Client: A helix tryptophan sits among many charged side chains at this site on the target, Regulator of G-protein signaling 1-like from octopus. The binder is a nanobody, numbered sequentially rather than by an antibody scheme.

Target: MANPKSWGQSFEFLIRSEDGVKLFKQYLKSQFCDENLDFWLAVENFRDNVDDDELAKQAGIIVKTYVSKKATRAVNLKAPNRERTVKAVEANAHRNVFDDAQKEIYDFMQRDPYVRFLKSEQYANACA

Starting nanobody: QVQLVESGGGLVQPGGSLRLSCAASGFDLGGGRVGWYRQAPGKQRELVARFVLRLFTKYADSVKGRFTISGDNAKNTVYLQMNSLKPEDTAVYYCNALPRRYSRGYEGDDYWGQGTQVTVSS

Here is the predicted structure of the unmutated complex.
Amino acid sequence: MANPKSWGQSFEFLIRSEDGVKLFKQYLKSQFCDENLDFWLAVENFRDNVDDDELAKQAGIIVKTYVSKKATRAVNLKAPNRERTVKAVEANAHRNVFDDAQKEIYDFMQRDPYVRFLKSEQYANACA
Amino acid sequence: QVQLVESGGGLVQPGGSLRLSCAASGFDLGGGRVGWYRQAPGKQRELVARFVLRLFTKYADSVKGRFTISGDNAKNTVYLQMNSLKPEDTAVYYCNALPRRYSRGYEGDDYWGQGTQVTVSS
């Protein structure tokens, strides 16, 4: 089952664990910054589960929610990648259209909130 | 190396149930994309049910409410519970898994099991 100590070994172990994601999301919600994780998960679902004839619609929802300057839950994406992603979705919303944005957000979470999570009471309690 | 070992197929009467298993080695099924596909004679292979990260599921419309995909992370195994089976469910059922990659999509080709025959016959 879940092995909370393994989540401290790498961010990949945390974010690829169902229980790890649930705990990490709880922590991020307590810090009012869970949009980056939600975006990352939305892209996983988009890539793997959205039918070809729904790609444009679902990509538009992701852009409006997370990526555009006017997004309701904008993620920590730098302007060049944000602009490229918006333009790519407008031109052709293929399955990999968010891969670069997703990578940048993964790297951001690995460097910042993940490190803080490993020092959190929530993580300490899970390892106890 | 990724290896998928399927079991649980067989002959069943209409209305019956079967549970398929797909056990994986060399790849964590809970951390990637894994699912069940089927192919009836003379037809194209079609999606039956799929997991992404064990957080997102998708079912073919023809099986919704009758089939359930589930998993056991400790055993690195994914299941397909098939209830209320109909003759049109007769097919070879395949487990499919794709290793996870973030920024460049999926690594190479996905992996397929050998398939297990399900026959629903009155």

How do they meet?

Consultant: That tryptophan is Trp40, and binder Leu53 in CDR2 lies against it and the target's Arg16 and Glu44. Binder Arg54 and Lys58 form salt bridges with target Glu18 and Asp51. All structures and outcomes here are computed from predicted interfaces, not measured.

Client: Take that design as the parent. Is the Asp28Thr variant better, worse or a tie?

Consultant: Better, by prediction, so it becomes the parent. Neither side chain at this CDR1 position holds a contact with the target. Elsewhere, binder Val52 gains contact with target Asn49, while binder Lys58 loses its hydrogen bond to that residue's backbone. Those shifts don't clearly explain the gain.

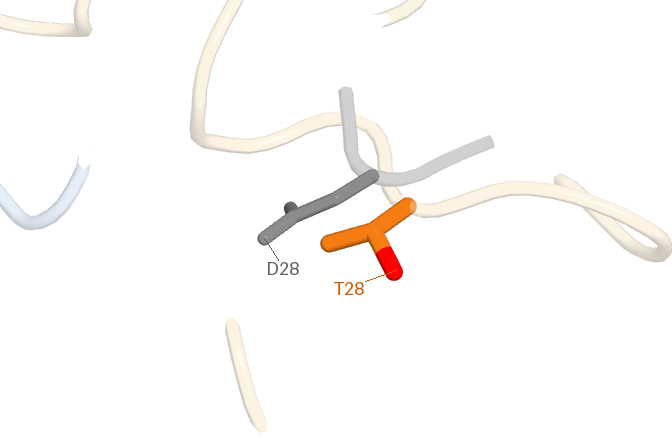
Asp28Thr, with the old side chain gray and the new one orange; target residues, blue in close-ups, are too distant to appear here. Only one of the repeated predictions is pictured each time, with dashes for its possible hydrogen bonds; only those that persist from model to model count as bonds in the text.

Client: How does Arg100Tyr bind compared with the parent?

Consultant: It is predicted to bind more weakly. In CDR3, the arginine rests against target Arg16, and tyrosine touches both Arg16 and Glu12. The binder also gains polar contacts elsewhere, though its Val52 leaves target Asn49. Added contacts need not mean a better design, and Arg100 stays.

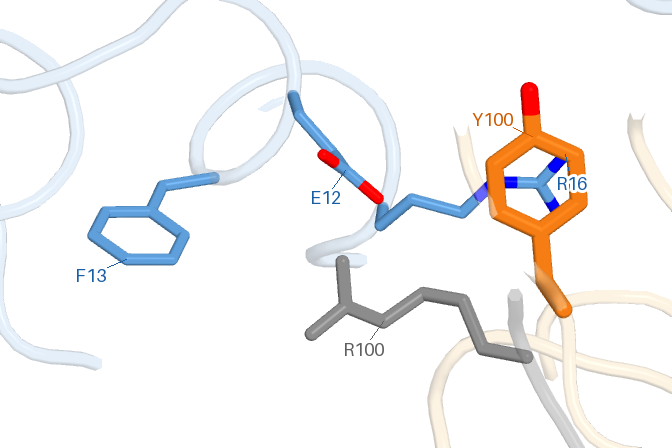
Arg100Tyr beside target Glu12, Phe13 and Arg16.

Client: Suppose I claim Phe56Met is a better binder than the parent. Do you agree?

Consultant: I disagree; it is predicted to bind far worse. Binder Phe56 in CDR2 lies against target Leu41 and Asn45. Methionine keeps both contacts and adds a backbone hydrogen bond to target Asn49. Perhaps a flat, rigid phenyl ring fits this helix surface better than a flexible chain does.

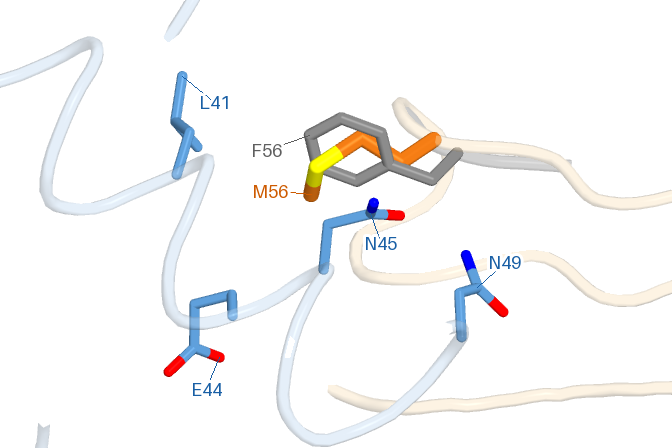
Phe56Met with target Leu41, Glu44, Asn45 and Asn49.

Client: Val34Thr with Gly108Ser: better, worse or a tie?

Consultant: Better in the model, and both mutations carry forward. Neither position 34 in CDR1 nor 108 in CDR3 has a lasting target contact, before or after. An effect on loop shape is possible, but this variant can't divide the credit.

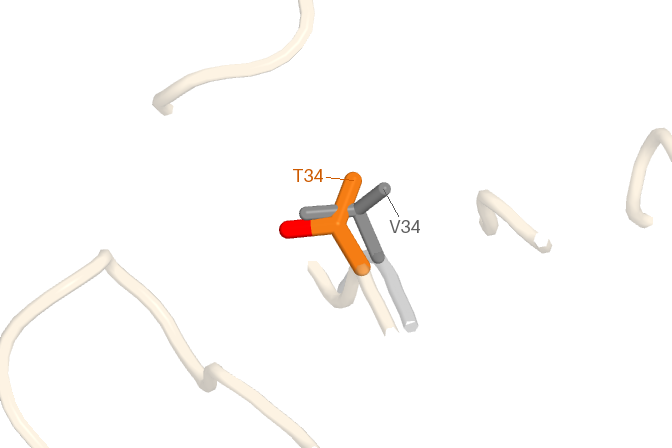
Val34Thr, with no target residue near enough to draw.

Client: How does Arg101Ser compare with this parent?

Consultant: It is expected to bind more tightly, and it is kept. Arginine and serine alike only graze target Glu12 and Arg16. Further along CDR3, binder Tyr106 gains hydrogen bonds to target Arg16 and Glu44 and settles against Glu44. The smaller, uncharged residue may let the loop sit more comfortably near the positive Arg16.

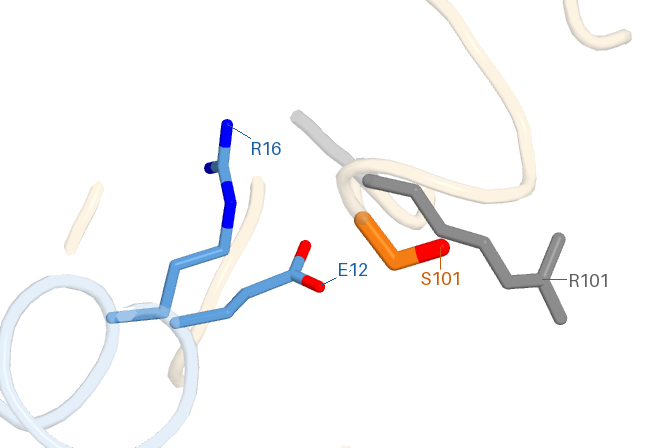
Arg101Ser near target Glu12 and Arg16.

Client: The claim is that Tyr102Val beats the parent. Agree or disagree?

Consultant: Disagree; predicted binding is about equal, so the parent stands. Binder Tyr102 hydrogen-bonds to target Lys103 and leans on the target's own Tyr106, while its backbone bonds to target Glu12. Valine loses the Lys103 bond, keeps the other two contacts and adds packing against Glu12, which may compensate.

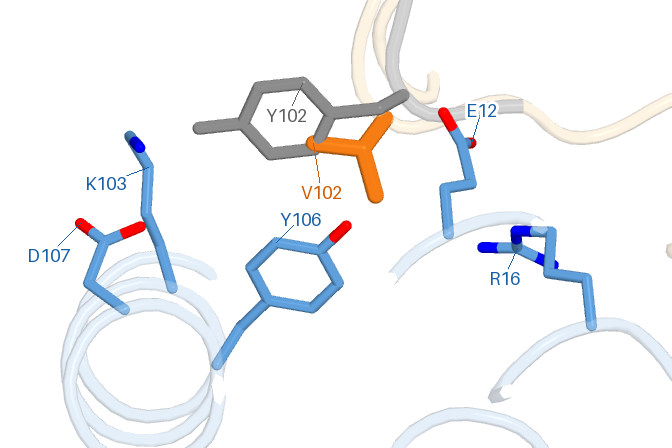
Tyr102Val among target Glu12, Arg16, Lys103, Tyr106 and Asp107.

Client: How would you tag Leu55Ser with Tyr106Asn?

Consultant: Far worse, by prediction. In the parent, binder Leu55 touches target Glu18 and Val21, and binder Tyr106 engages target Arg16, Glu44 and Arg47. The variant can't be placed reliably on the target, so its contacts are unknown. Two smaller polar side chains may offer too little packing surface, but neither can be blamed alone.

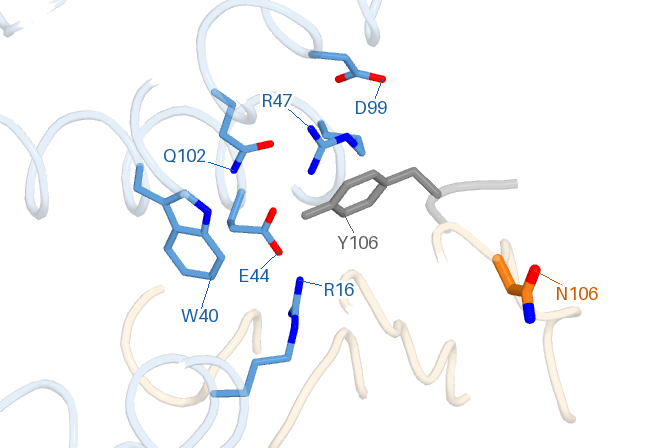
Tyr106Asn laid onto the parent's pose, with target residues including Arg16, Trp40, Glu44 and Arg47.

Client: Describe how Phe56Tyr with Tyr106Phe binds.

Consultant: It is modelled to bind far more weakly than the parent. Binder Tyr56 still meets target Leu41 and Asn45. Binder Phe106 keeps target Arg47 and reaches Asp99, but has no hydroxyl for the bonds to Arg16 and Glu44. One hydroxyl is added and another removed, and either change could be costly.

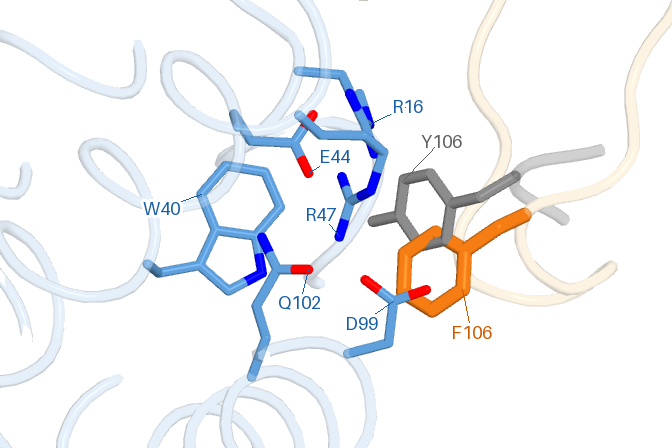
Tyr106Phe with target residues including Arg16, Glu44, Arg47 and Asp99.

Client: Would you agree that Ser108Gly improves on the parent?

Consultant: No, it is predicted to bind worse. Neither residue holds a target contact, but binder Arg50 and Val52 stop packing against target Asn49, and binder Tyr106 loses its bond to target Arg16, although new contacts form with Asp48. This reversal isolates Ser108 as helpful, possibly because glycine leaves CDR3 too flexible.

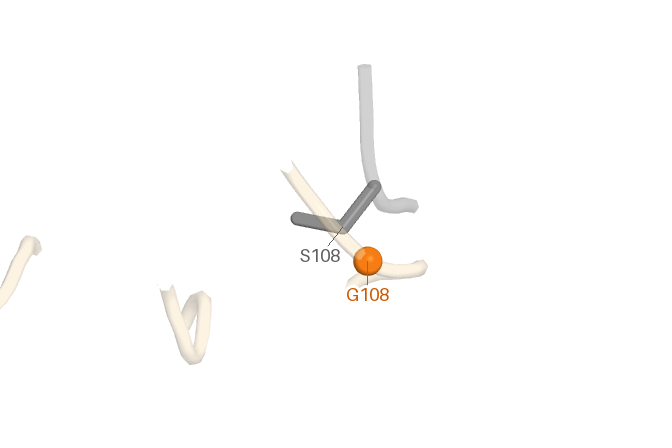
Ser108Gly, with no target residue within drawing range.

Client: Is Leu29Ala with Tyr102Val better, worse or a tie?

Consultant: A computed tie, and neither mutation is kept. Binder position 29 in CDR1 has no stable target contact with either side chain. Val102 again keeps the backbone bond to target Glu12 and packs against it, this time without the tyrosine's contacts to either Lys103 or Tyr106 of the target.

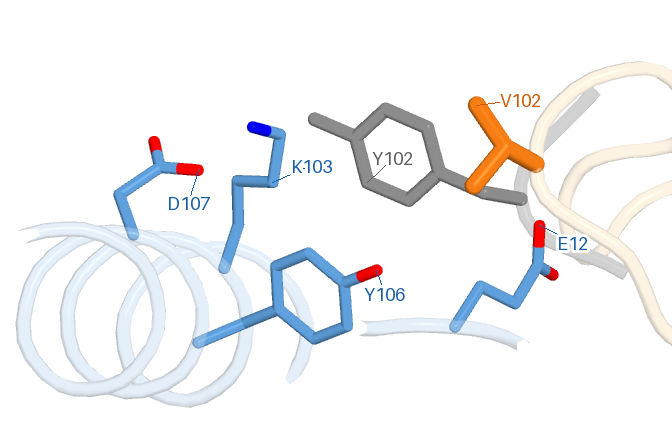
Tyr102Val beside target Glu12, Lys103, Tyr106 and Asp107.

Client: How does Thr57Asn with Tyr106Trp bind, relative to the parent?

Consultant: Far more weakly, the prediction says. Binder position 57 only brushes target Asn49 either way. Trp106 gives up the tyrosine's contacts with target Arg16, Glu44 and Arg47 and finds no steady replacement. The larger ring may not fit, though Thr57Asn could share the blame.

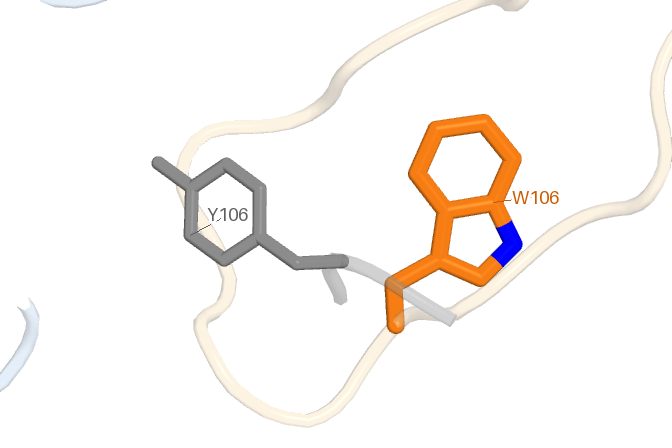
Tyr106Trp, with the old binder laid onto the new pose and no target residue close enough to show.

Client: Say I claim Tyr102Phe binds better than the parent.

Consultant: I disagree; it is expected to bind far worse. Phenylalanine keeps the backbone bond to target Glu12 and the contact with target Tyr106, but loses the bond to Lys103. Valine loses that too and ties, so the bond alone isn't the explanation. Perhaps a large ring suits this charged patch only when it carries a polar tip.

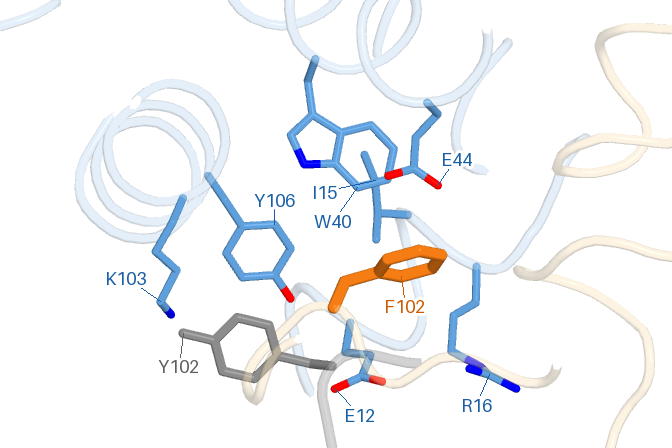
Tyr102Phe with target residues including Glu12, Trp40, Lys103 and Tyr106.

Client: What tag does Leu29Ala get by itself?

Consultant: A predicted tie, so Leu29 stays. Neither side chain engages the target. Binder Arg100 moves near the like-charged target Arg47, and binder Tyr106 stops packing against target Glu44. Both shifts also accompany Tyr102Phe, so they are unlikely to explain that variant's large drop.

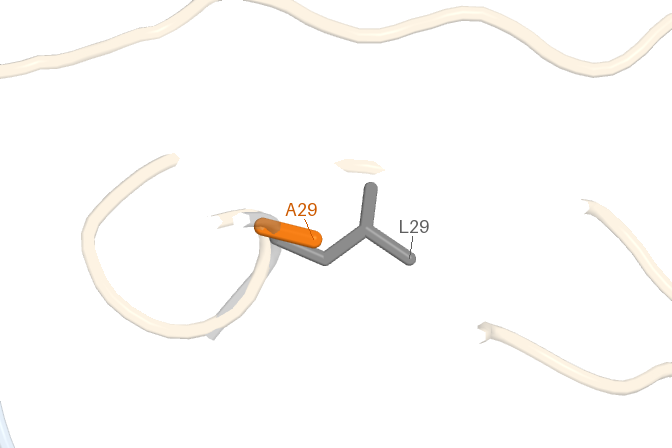
Leu29Ala, with no target residue near enough to appear.

Client: How does Tyr106Leu bind compared with the parent?

Consultant: It is predicted to bind more tightly, and it becomes the parent. Leucine trades the tyrosine's contacts with target Arg16, Glu44 and Arg47 for packing against Asp99, so those hydrogen bonds are dispensable. Meanwhile, binder Tyr102 gains a hydrogen bond to target Trp40 and packs against Lys103. A compact hydrophobic residue at 106 may let Tyr102 seat better.

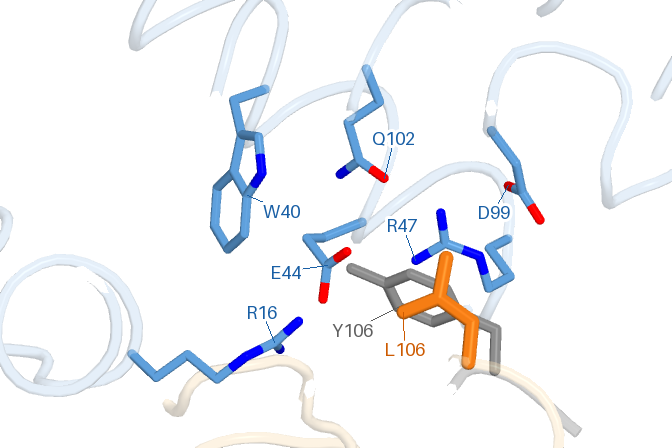
Tyr106Leu with target Arg16, Trp40, Glu44, Arg47, Asp99 and Gln102.

Client: Leu53Tyr with Phe56Gln is a better binder than the parent: agree or disagree?

Consultant: Disagree; predicted binding is far worse. In the parent, Leu53 covers target Arg16, Trp40 and Glu44, and Phe56 covers target Leu41 and Asn45. The variant has no trustworthy placement from which to read new contacts. Crowding at 53, lost hydrophobic packing at 56, or both could be responsible.

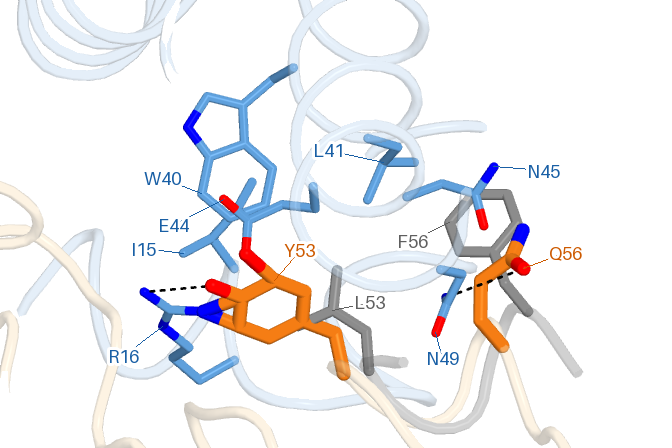
Leu53Tyr and Phe56Gln with target residues including Arg16, Trp40, Leu41, Glu44 and Asn45.

Client: Which design comes out best overall?

Consultant: The one carrying Asp28Thr, Val34Thr, Arg101Ser, Tyr106Leu and Gly108Ser. It is predicted to be far better than the start, with a confidently modelled interface.

Its sequence: QVQLVESGGGLVQPGGSLRLSCAASGFTLGGGRTGWYRQAPGKQRELVARFVLRLFTKYADSVKGRFTISGDNAKNTVYLQMNSLKPEDTAVYYCNALPRSYSRGLESDDYWGQGTQVTVSS

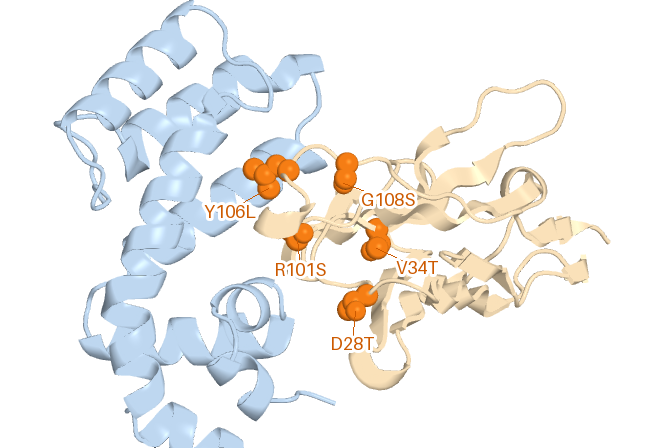
The final complex, with the target pale blue, the binder pale orange and side chains that differ from the start as orange spheres.

Client: So what does this target want from a binder?

Consultant: The predictions favor a hydrophobic CDR2 center, with Leu53 on target Trp40 and Phe56 on target Leu41, supported by Val52 and Leu55. Around it, binder Arg54, Lys58 and Arg100 pair with target Glu18, Asp51 and Asp48. Of these binder residues, only Phe56 and Arg100 are tested alone. In CDR3, the predictions favor tyrosine at 102, with valine tolerated, leucine at 106, and serine at 101 and 108. Threonine at 28 helps without a direct contact.

They argue against methionine at 56, tyrosine at 100, phenylalanine at 102 and glycine at 108. On the weaker evidence of paired mutations, they also discourage extra bulk at 53, more polar residues at 55 or 56, and asparagine, phenylalanine or tryptophan at 106.